The binder covers a patch of glutaredoxin from Alteromonadales where loops meet helices. The surface includes a cysteine-bearing turn flanked by phenylalanines, a neighbouring loop with exposed backbone, and several charged side chains. The binder itself is a helical minibinder of 66 residues.

Target sequence: MNKTPTQEDSLTLYHFVGCPFCTIAISPIKKLNLNVEMRDTMQNPQYRAELVKAMGRGTVPVLKIVAKDGTEKWLPESRDIAKYLEQKYG

Starting binder sequence: SPAFYTLAFFARLSDKELRKVARSLISRLSGEKRRDYEKWFEAVKNDKKMLVKMALNAYDYVAALQ

Predicted structure:
């Protein structure tokens, strides 16, 4: 039995290794077996630049959500990210 | 880029100076955010590589509060 719902949105998590707030967001990603592109902002300065352009700051974590129609949403704050993922895919 | 200068700035500090700067950044936060960063600081204050990353994340947040 497939317990993971079909994921139609493209998900990208801007994070860096060792960030405890990022762990809060990663927990539901693992639990729900979601397909999420991981962009480490400390390993690639371009990812931090993308955050600054989109959000006005480089603070992680941030979840980028791209719907099938191309609509982009940028969701900051680890607890809000976790809540969103649990509500949508949990 | 500005991101490189800020990271390099924190990395050049001595451990003592970096802790002082990190505490200063945290003191500009309030509520749950301040408590979260205080907890993070206590966990990493003796690990310079991690403290630099924490400080940059905090700096980015504080700078956006302008």
């Amino acid at each position: 039995m497939n317990k993971t719902p079909t994921q139609e949105d493209s998900l990208t998590l801007y994070h860096f290794v060792g960030c405890p707030f990022c762990t809060i967001a990663i927990s539901p990603i693992k639990k729900l077996n979601l397909n999420v592109e991981m962009r480490d902002t400390m390993q690639n300065p371009q990812y931090r630049a993308e955050l600054v352009k989109a959000m006005g700051r480089g603070t992680v974590p941030v979840l980028k959500i791209v719907a099938k129609d191309g609509t982009e949403k940028w969701l900051p704050e680890s607890r809000d990210i976790a809540k969103y993922l649990e509500q949508k895919y949990g | 880029s500005p991101a490189f200068y800020t990271l390099a700035f924190f990395a050049r500090l001595s451990d003592k100076e970096l802790r002082k700067v990190a505490r200063s950044l945290i003191s500009r936060l309030s509520g749950e955010k301040r408590r979260d960063y205080e907890k993070w600081f206590e966990a990493v204050k003796n690990d310079k590589k991690m403290l630099v990353k924490m400080a940059l994340n905090a700096y980015d947040y504080v700078a956006a509060l302008q």

Every structure and every effect on binding described here is a computational prediction, not a measurement. Each step makes one or more substitutions in the parent sequence, meaning the best design so far, and is judged against it.

Problem: In the starting binder, Asp36 rests on target Phe21 and forms a salt bridge with Arg79, while Trp40 covers target Phe16, Cys19, Pro20 and Phe21. Binder Asn57 touches target Phe16 and Thr59, with hydrogen bonds to Thr59 and the Val60 backbone. How would D36E, W40Y and N57L together change the interaction?

Solution: They are predicted to weaken it greatly, and the parent sequence stays. The variant has no reliable placement on the target. Leucine cannot hydrogen-bond through its side chain, and tyrosine offers less surface than tryptophan, but the blame cannot be assigned to any one substitution.

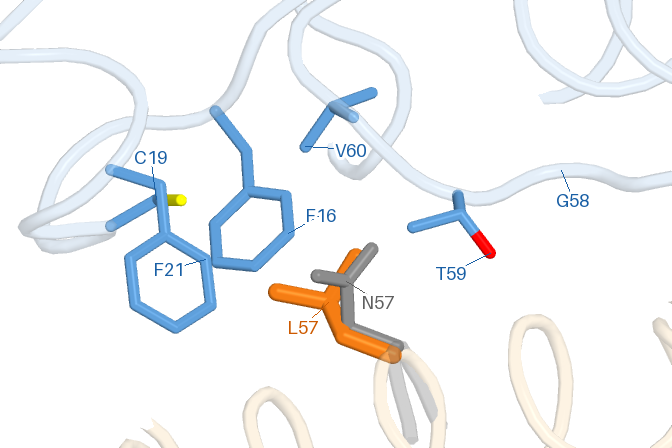
N57L laid onto the parent's pose near target Phe16, Thr59 and Val60, with the old side chain gray, the new one orange and target residues blue. Throughout, dashed lines are the polar contacts of just the one model drawn; some don't hold up in repeat predictions, and the text doesn't count them.

Problem: Binder Asp36, in helix 3, lies against target Phe21 and pairs with Arg79. Does D36N alone raise, lower or preserve binding?

Solution: It lowers predicted binding and is dropped. No dependable pose emerges. Asparagine is about the size of aspartate but neutral, which suggests that the negative charge facing target Arg79 matters.

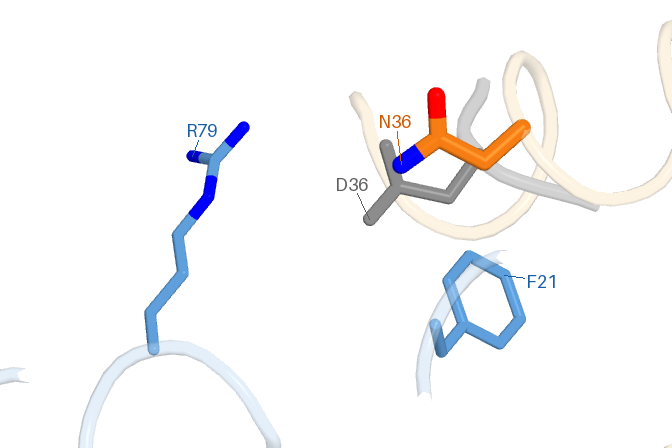
D36N beside target Phe21 and Arg79.

Problem: Binder Glu32 and Lys33 form salt bridges with target Arg79 and Glu77 respectively, and binder Ala64 touches target Arg57. Which binds more tightly, the parent sequence or a variant with E32S, K33R and A64Q?

Solution: Neither; they are predicted to be about equivalent, so the parent sequence stays. Ser32 gives up its bridge, Arg33 keeps the one to target Glu77, and Gln64 still meets target Arg57. The bridge from position 32 may be dispensable, though the other substitutions could mask its loss.

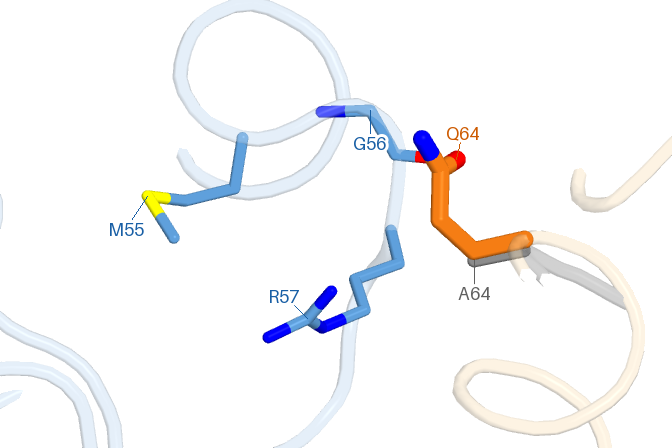
A64Q with target Met55, Gly56 and Arg57.

Problem: Binder Phe4, in helix 1, has no lasting contact with the target. If the binder carried F4S, would binding get stronger?

Solution: No, predicted binding stays about the same, and the substitution is not kept. Serine makes no consistent contact either, so the ring probably adds little to the interface.

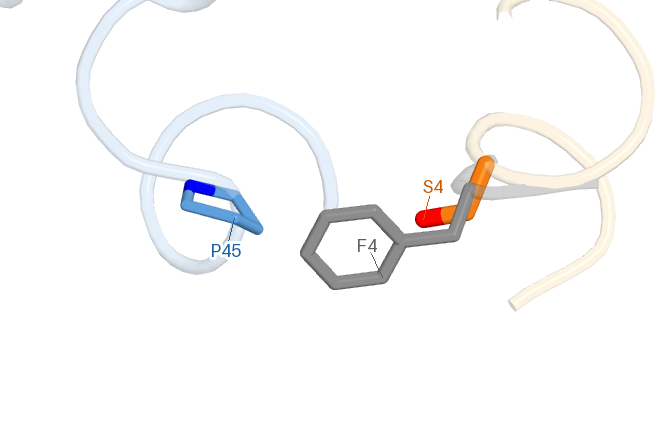
F4S shown with target Pro45.

Problem: Binder Leu56, in helix 4, sits against target Met42 and Arg48. Binder Asp36 meets target Phe21 and Arg79, while binder Phe4 has no regular partner. How would F4P, D36E and L56Y change the interaction?

Solution: They are expected to weaken it, and none is kept. The bound arrangement becomes uncertain. Proline may disturb helix 1, glutamate may misplace the charge, or tyrosine may fit poorly; this step cannot separate those possibilities.

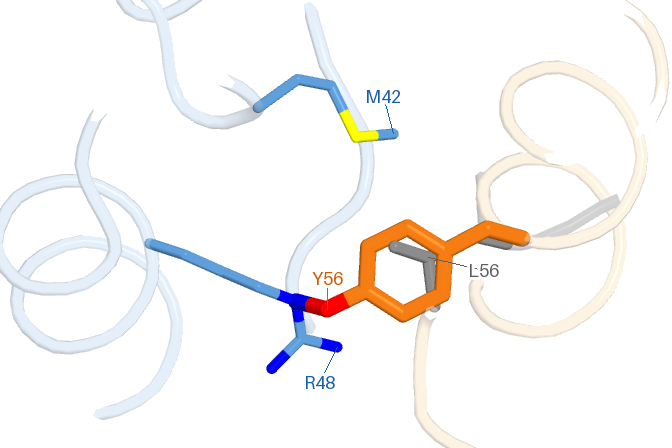
L56Y beside target Met42 and Arg48.

Problem: Binder Asp60, in helix 4, forms a salt bridge with target Arg48 and lies against Gly58. Does D60T raise, lower or preserve binding?

Solution: It lowers computed binding, so Asp60 stays. The variant cannot be placed with confidence. Threonine has no charge to offer the arginine, and its branched side chain is not ideal in a helix, either of which could explain the loss.

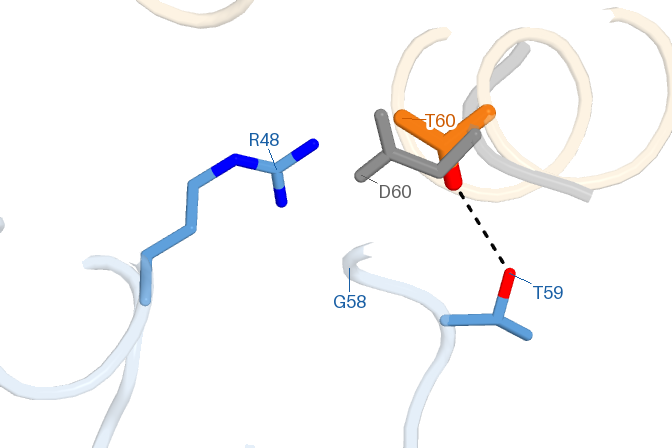
D60T with target Arg48, Gly58 and Thr59.

Problem: Binder Glu32 shares target Arg79 with binder Asp36. Which binds more tightly, the E32W variant or the parent sequence?

Solution: Neither stands out in the prediction, and the parent sequence is retained. Trp32 finds no stable partner, while binder Asp60 gains a contact with target Thr59. As with serine, losing this bridge appears to cost little, perhaps because Asp36 remains available to pair with the arginine.

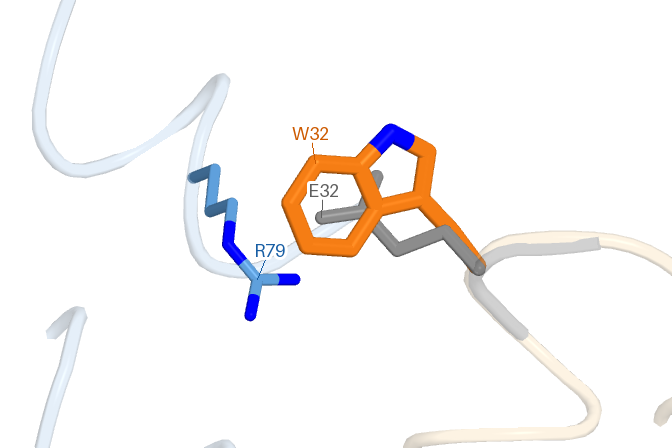
E32W shown with target Arg79.

Problem: Binder Tyr37, in helix 3, leans on target Phe21. If the binder carried Y37A, would binding get stronger?

Solution: No, it is predicted to weaken instead, and Tyr37 stays. The model settles on no clear pose. A methyl group probably cannot replace the broad ring surface that tyrosine presents to the phenylalanine.

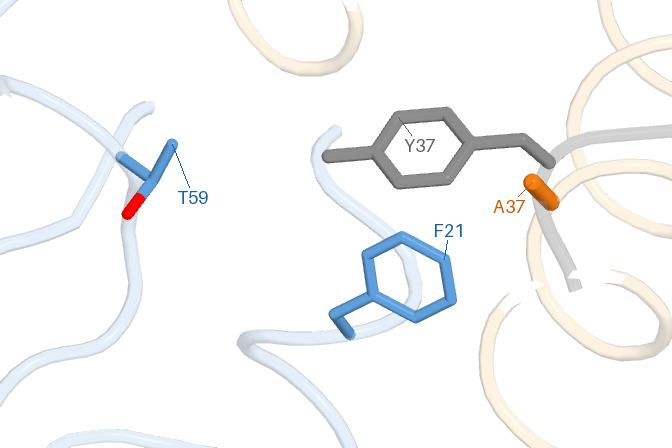
Y37A near target Phe21 and Thr59.

Problem: Binder Asn57, in helix 4, contacts target Phe16 and Thr59, and has a backbone hydrogen bond with Thr59 as well as a bond to the backbone of Val60. How would N57Q change the interaction?

Solution: It is predicted to strengthen it greatly, and this variant becomes the parent sequence. Gln57 keeps the packing and the bond to target Val60, although the backbone hydrogen bonds to target Thr59 from this position and from binder Tyr61 disappear. The extra methylene may let the amide reach the loop with better geometry, but the contacts alone do not explain so large a gain.

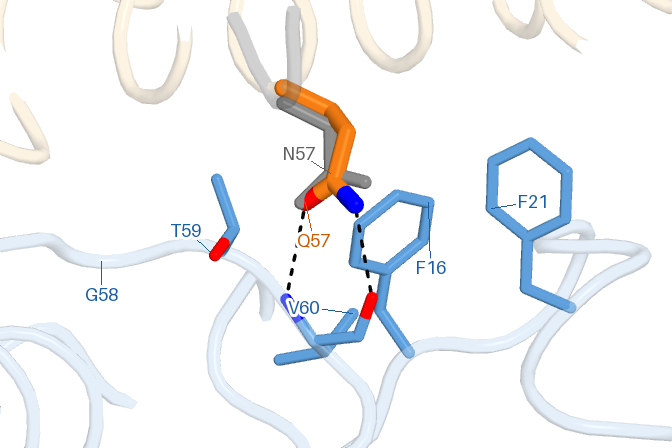
N57Q among target Phe16, Phe21, Gly58, Thr59 and Val60.

Problem: Binder Leu7, in helix 1, only grazes target Met42. Does L7E raise, lower or preserve binding?

Solution: It lowers predicted binding and is discarded. Glu7 still brushes the methionine, but binder Lys53 loses a hydrogen bond to the backbone of target Val17. The new charge may draw that lysine away or unsettle the packing between the binder's helices.

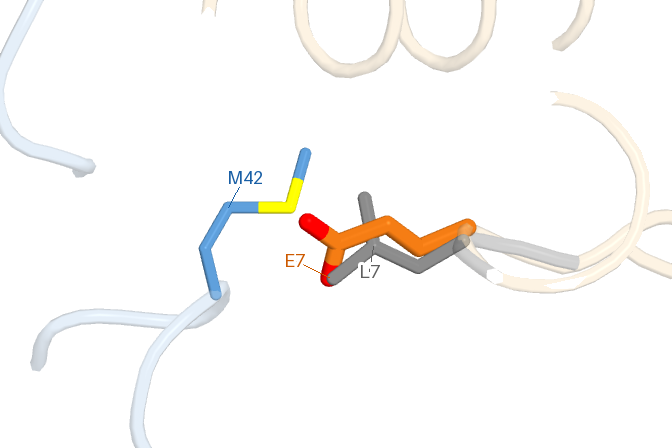
L7E beside target Met42.

Problem: Binder Phe41 has no persistent target contact, Met50 skims target Val17 and Gly18, and binder Tyr61 rests on target Arg57 and Thr59. Which binds more tightly, the parent sequence or a variant with F41Y, M50Q and Y61E?

Solution: Neither; their modelled binding is about equal, and the parent sequence stays. Tyr41 and Gln50 engage the target as little as their predecessors. Glu61 keeps target Thr59, loses Arg57 and sits near the like charge of Glu77. That looks unfavorable, so any cost is presumably small or offset by the other substitutions.

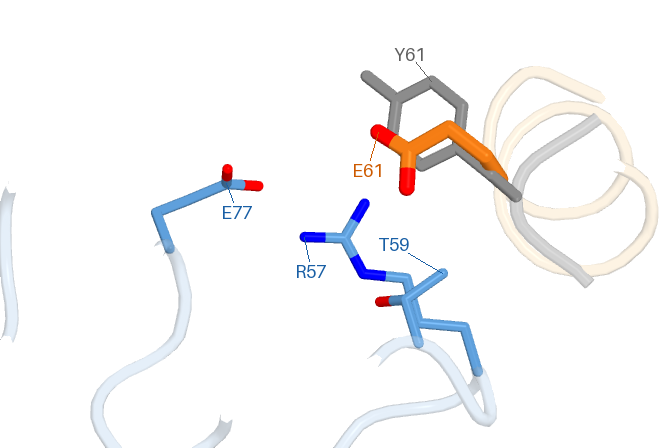
Y61E with target Arg57, Thr59 and Glu77.

Problem: Binder Leu7 makes only glancing contact with target Met42. If the binder carried L7Y, would binding get stronger?

Solution: No, it is expected to stay about the same, so Leu7 remains. Tyrosine touches the methionine just as lightly. Set beside L7E, this suggests that the position accepts a bulky neutral residue more readily than a negative charge.

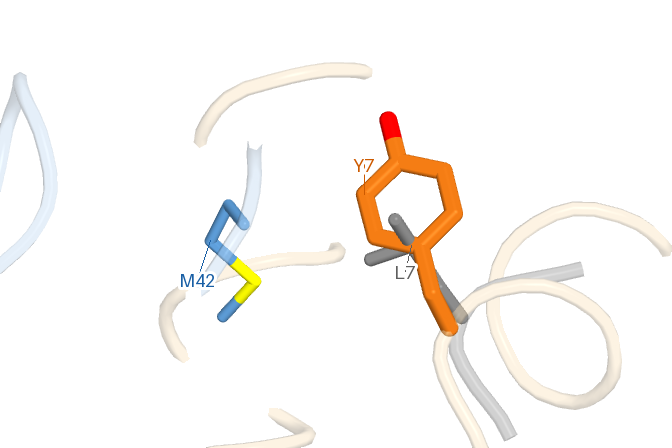
L7Y beside target Met42.

Problem: Binder Gln57 contacts target Phe16 and Thr59 and bonds to the Val60 backbone. Binder Met50 lightly touches target Val17 and Gly18, and binder Ala64 meets target Arg57. How would M50Q, Q57E and A64Y change the interaction?

Solution: They are predicted to weaken it sharply, and the set is dropped. The contacts hardly account for this: Glu57 keeps those of glutamine, Gln50 grazes target Gly18, and Tyr64 lies on target Gly56 and Arg57. Partly burying a charge at binder position 57 is a plausible cause, but Q57E is not tested alone, and Tyr64 may contribute.

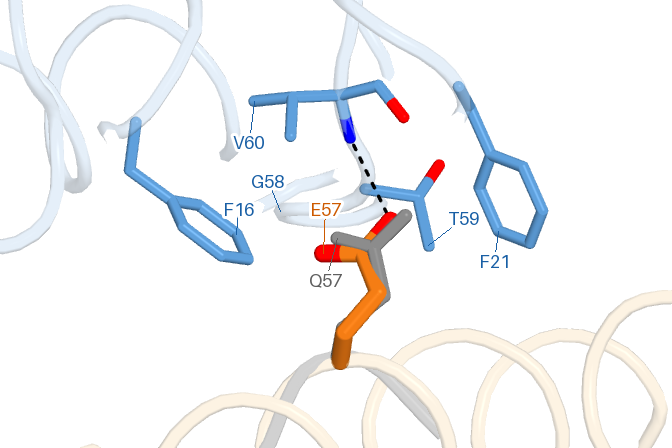
Q57E among target Phe16, Phe21, Gly58, Thr59 and Val60.

Problem: Binder Tyr37 lies against target Phe21, binder Tyr61 against target Arg57 and Thr59, and binder Ala64 against that same arginine. Do Y37R, Y61K and A64I together raise, lower or preserve binding?

Solution: They lower predicted binding by a wide margin and are not kept. No trustworthy pose results. Losing the ring at position 37 may hurt, as it seems to with alanine, and Lys61 may repel target Arg57, though the individual effects are unresolved.

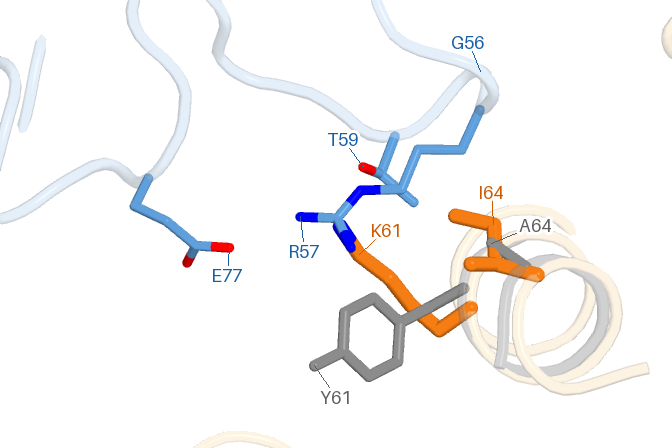
Y61K and A64I laid onto the parent's pose, with target Gly56, Arg57, Thr59 and Glu77.

Problem: Binder Gln57 lies against target Phe16 and Thr59 and reaches the backbone of Val60. Which binds more tightly, the Q57G variant or the parent sequence?

Solution: The parent sequence does, by a large predicted margin, and it is retained. The variant's position on the target is uncertain. Glycine removes the side chain that packs and hydrogen-bonds here, and it probably loosens helix 4 as well.

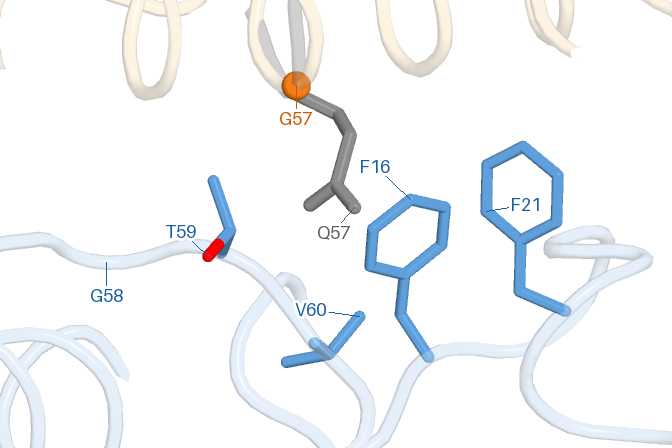
Q57G laid onto the parent's pose, with target Phe16, Phe21, Gly58, Thr59 and Val60.

Problem: Binder Met50 brushes target Val17 and Gly18, binder Leu56 contacts target Met42 and Arg48, and binder Tyr61 contacts target Arg57 and Thr59. If the binder carried M50Q, L56F and Y61E, would binding get stronger?

Solution: Yes, it is predicted to get stronger, and all three are carried forward. Phe56 lies on target Met42 and Arg48, Gln50 grazes target Gly18, and Glu61 touches target Thr59 close to Glu77. Binder Gln57 now also packs against target Val60. Since M50Q and Y61E give no gain alongside F41Y, L56F is a plausible contributor, and a flat ring suits both methionine and arginine. It is never tested alone, however, so the credit belongs to the combination.

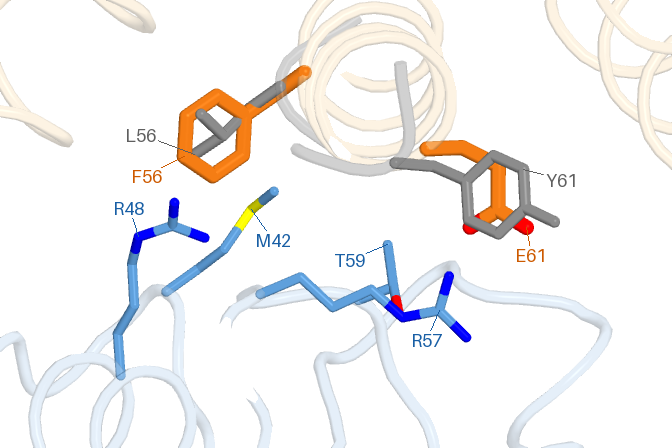
Y61E and L56F with target Met42, Arg48, Arg57 and Thr59.

The best design overall carries M50Q, L56F, N57Q and Y61E. Its interface is modelled with confidence, and it is predicted to bind far better than the starting binder.

Final binder sequence: SPAFYTLAFFARLSDKELRKVARSLISRLSGEKRRDYEKWFEAVKNDKKQLVKMAFQAYDEVAALQ

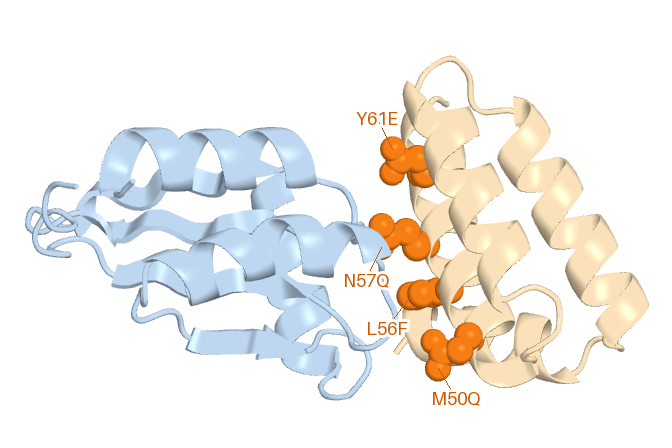
The whole final complex, with the target pale blue, the binder pale orange and the side chains that differ from the start as orange spheres.

Against this target, the predictions most clearly favor glutamine at binder position 57, where a neutral amide bonds to the backbone of target Val60 beside Phe16 and Thr59. Asparagine and glycine fare far worse there, as do combinations containing leucine or glutamate.

Around it, they favor aromatic side chains on the binder: Tyr37 against target Phe21, Trp40 over target Phe16, Cys19, Pro20 and Phe21, and Phe56 against target Met42 and Arg48. Of these, only Tyr37 is supported by a single substitution. They also favor aspartates at binder positions 36 and 60, facing target Arg79 and Arg48 respectively.

Binder positions 4 and 32 tolerate very different residues, and positions 50 and 61 accept change in combination. The predictions argue against neutralizing either aspartate, removing the ring at position 37 or placing an acid at position 7.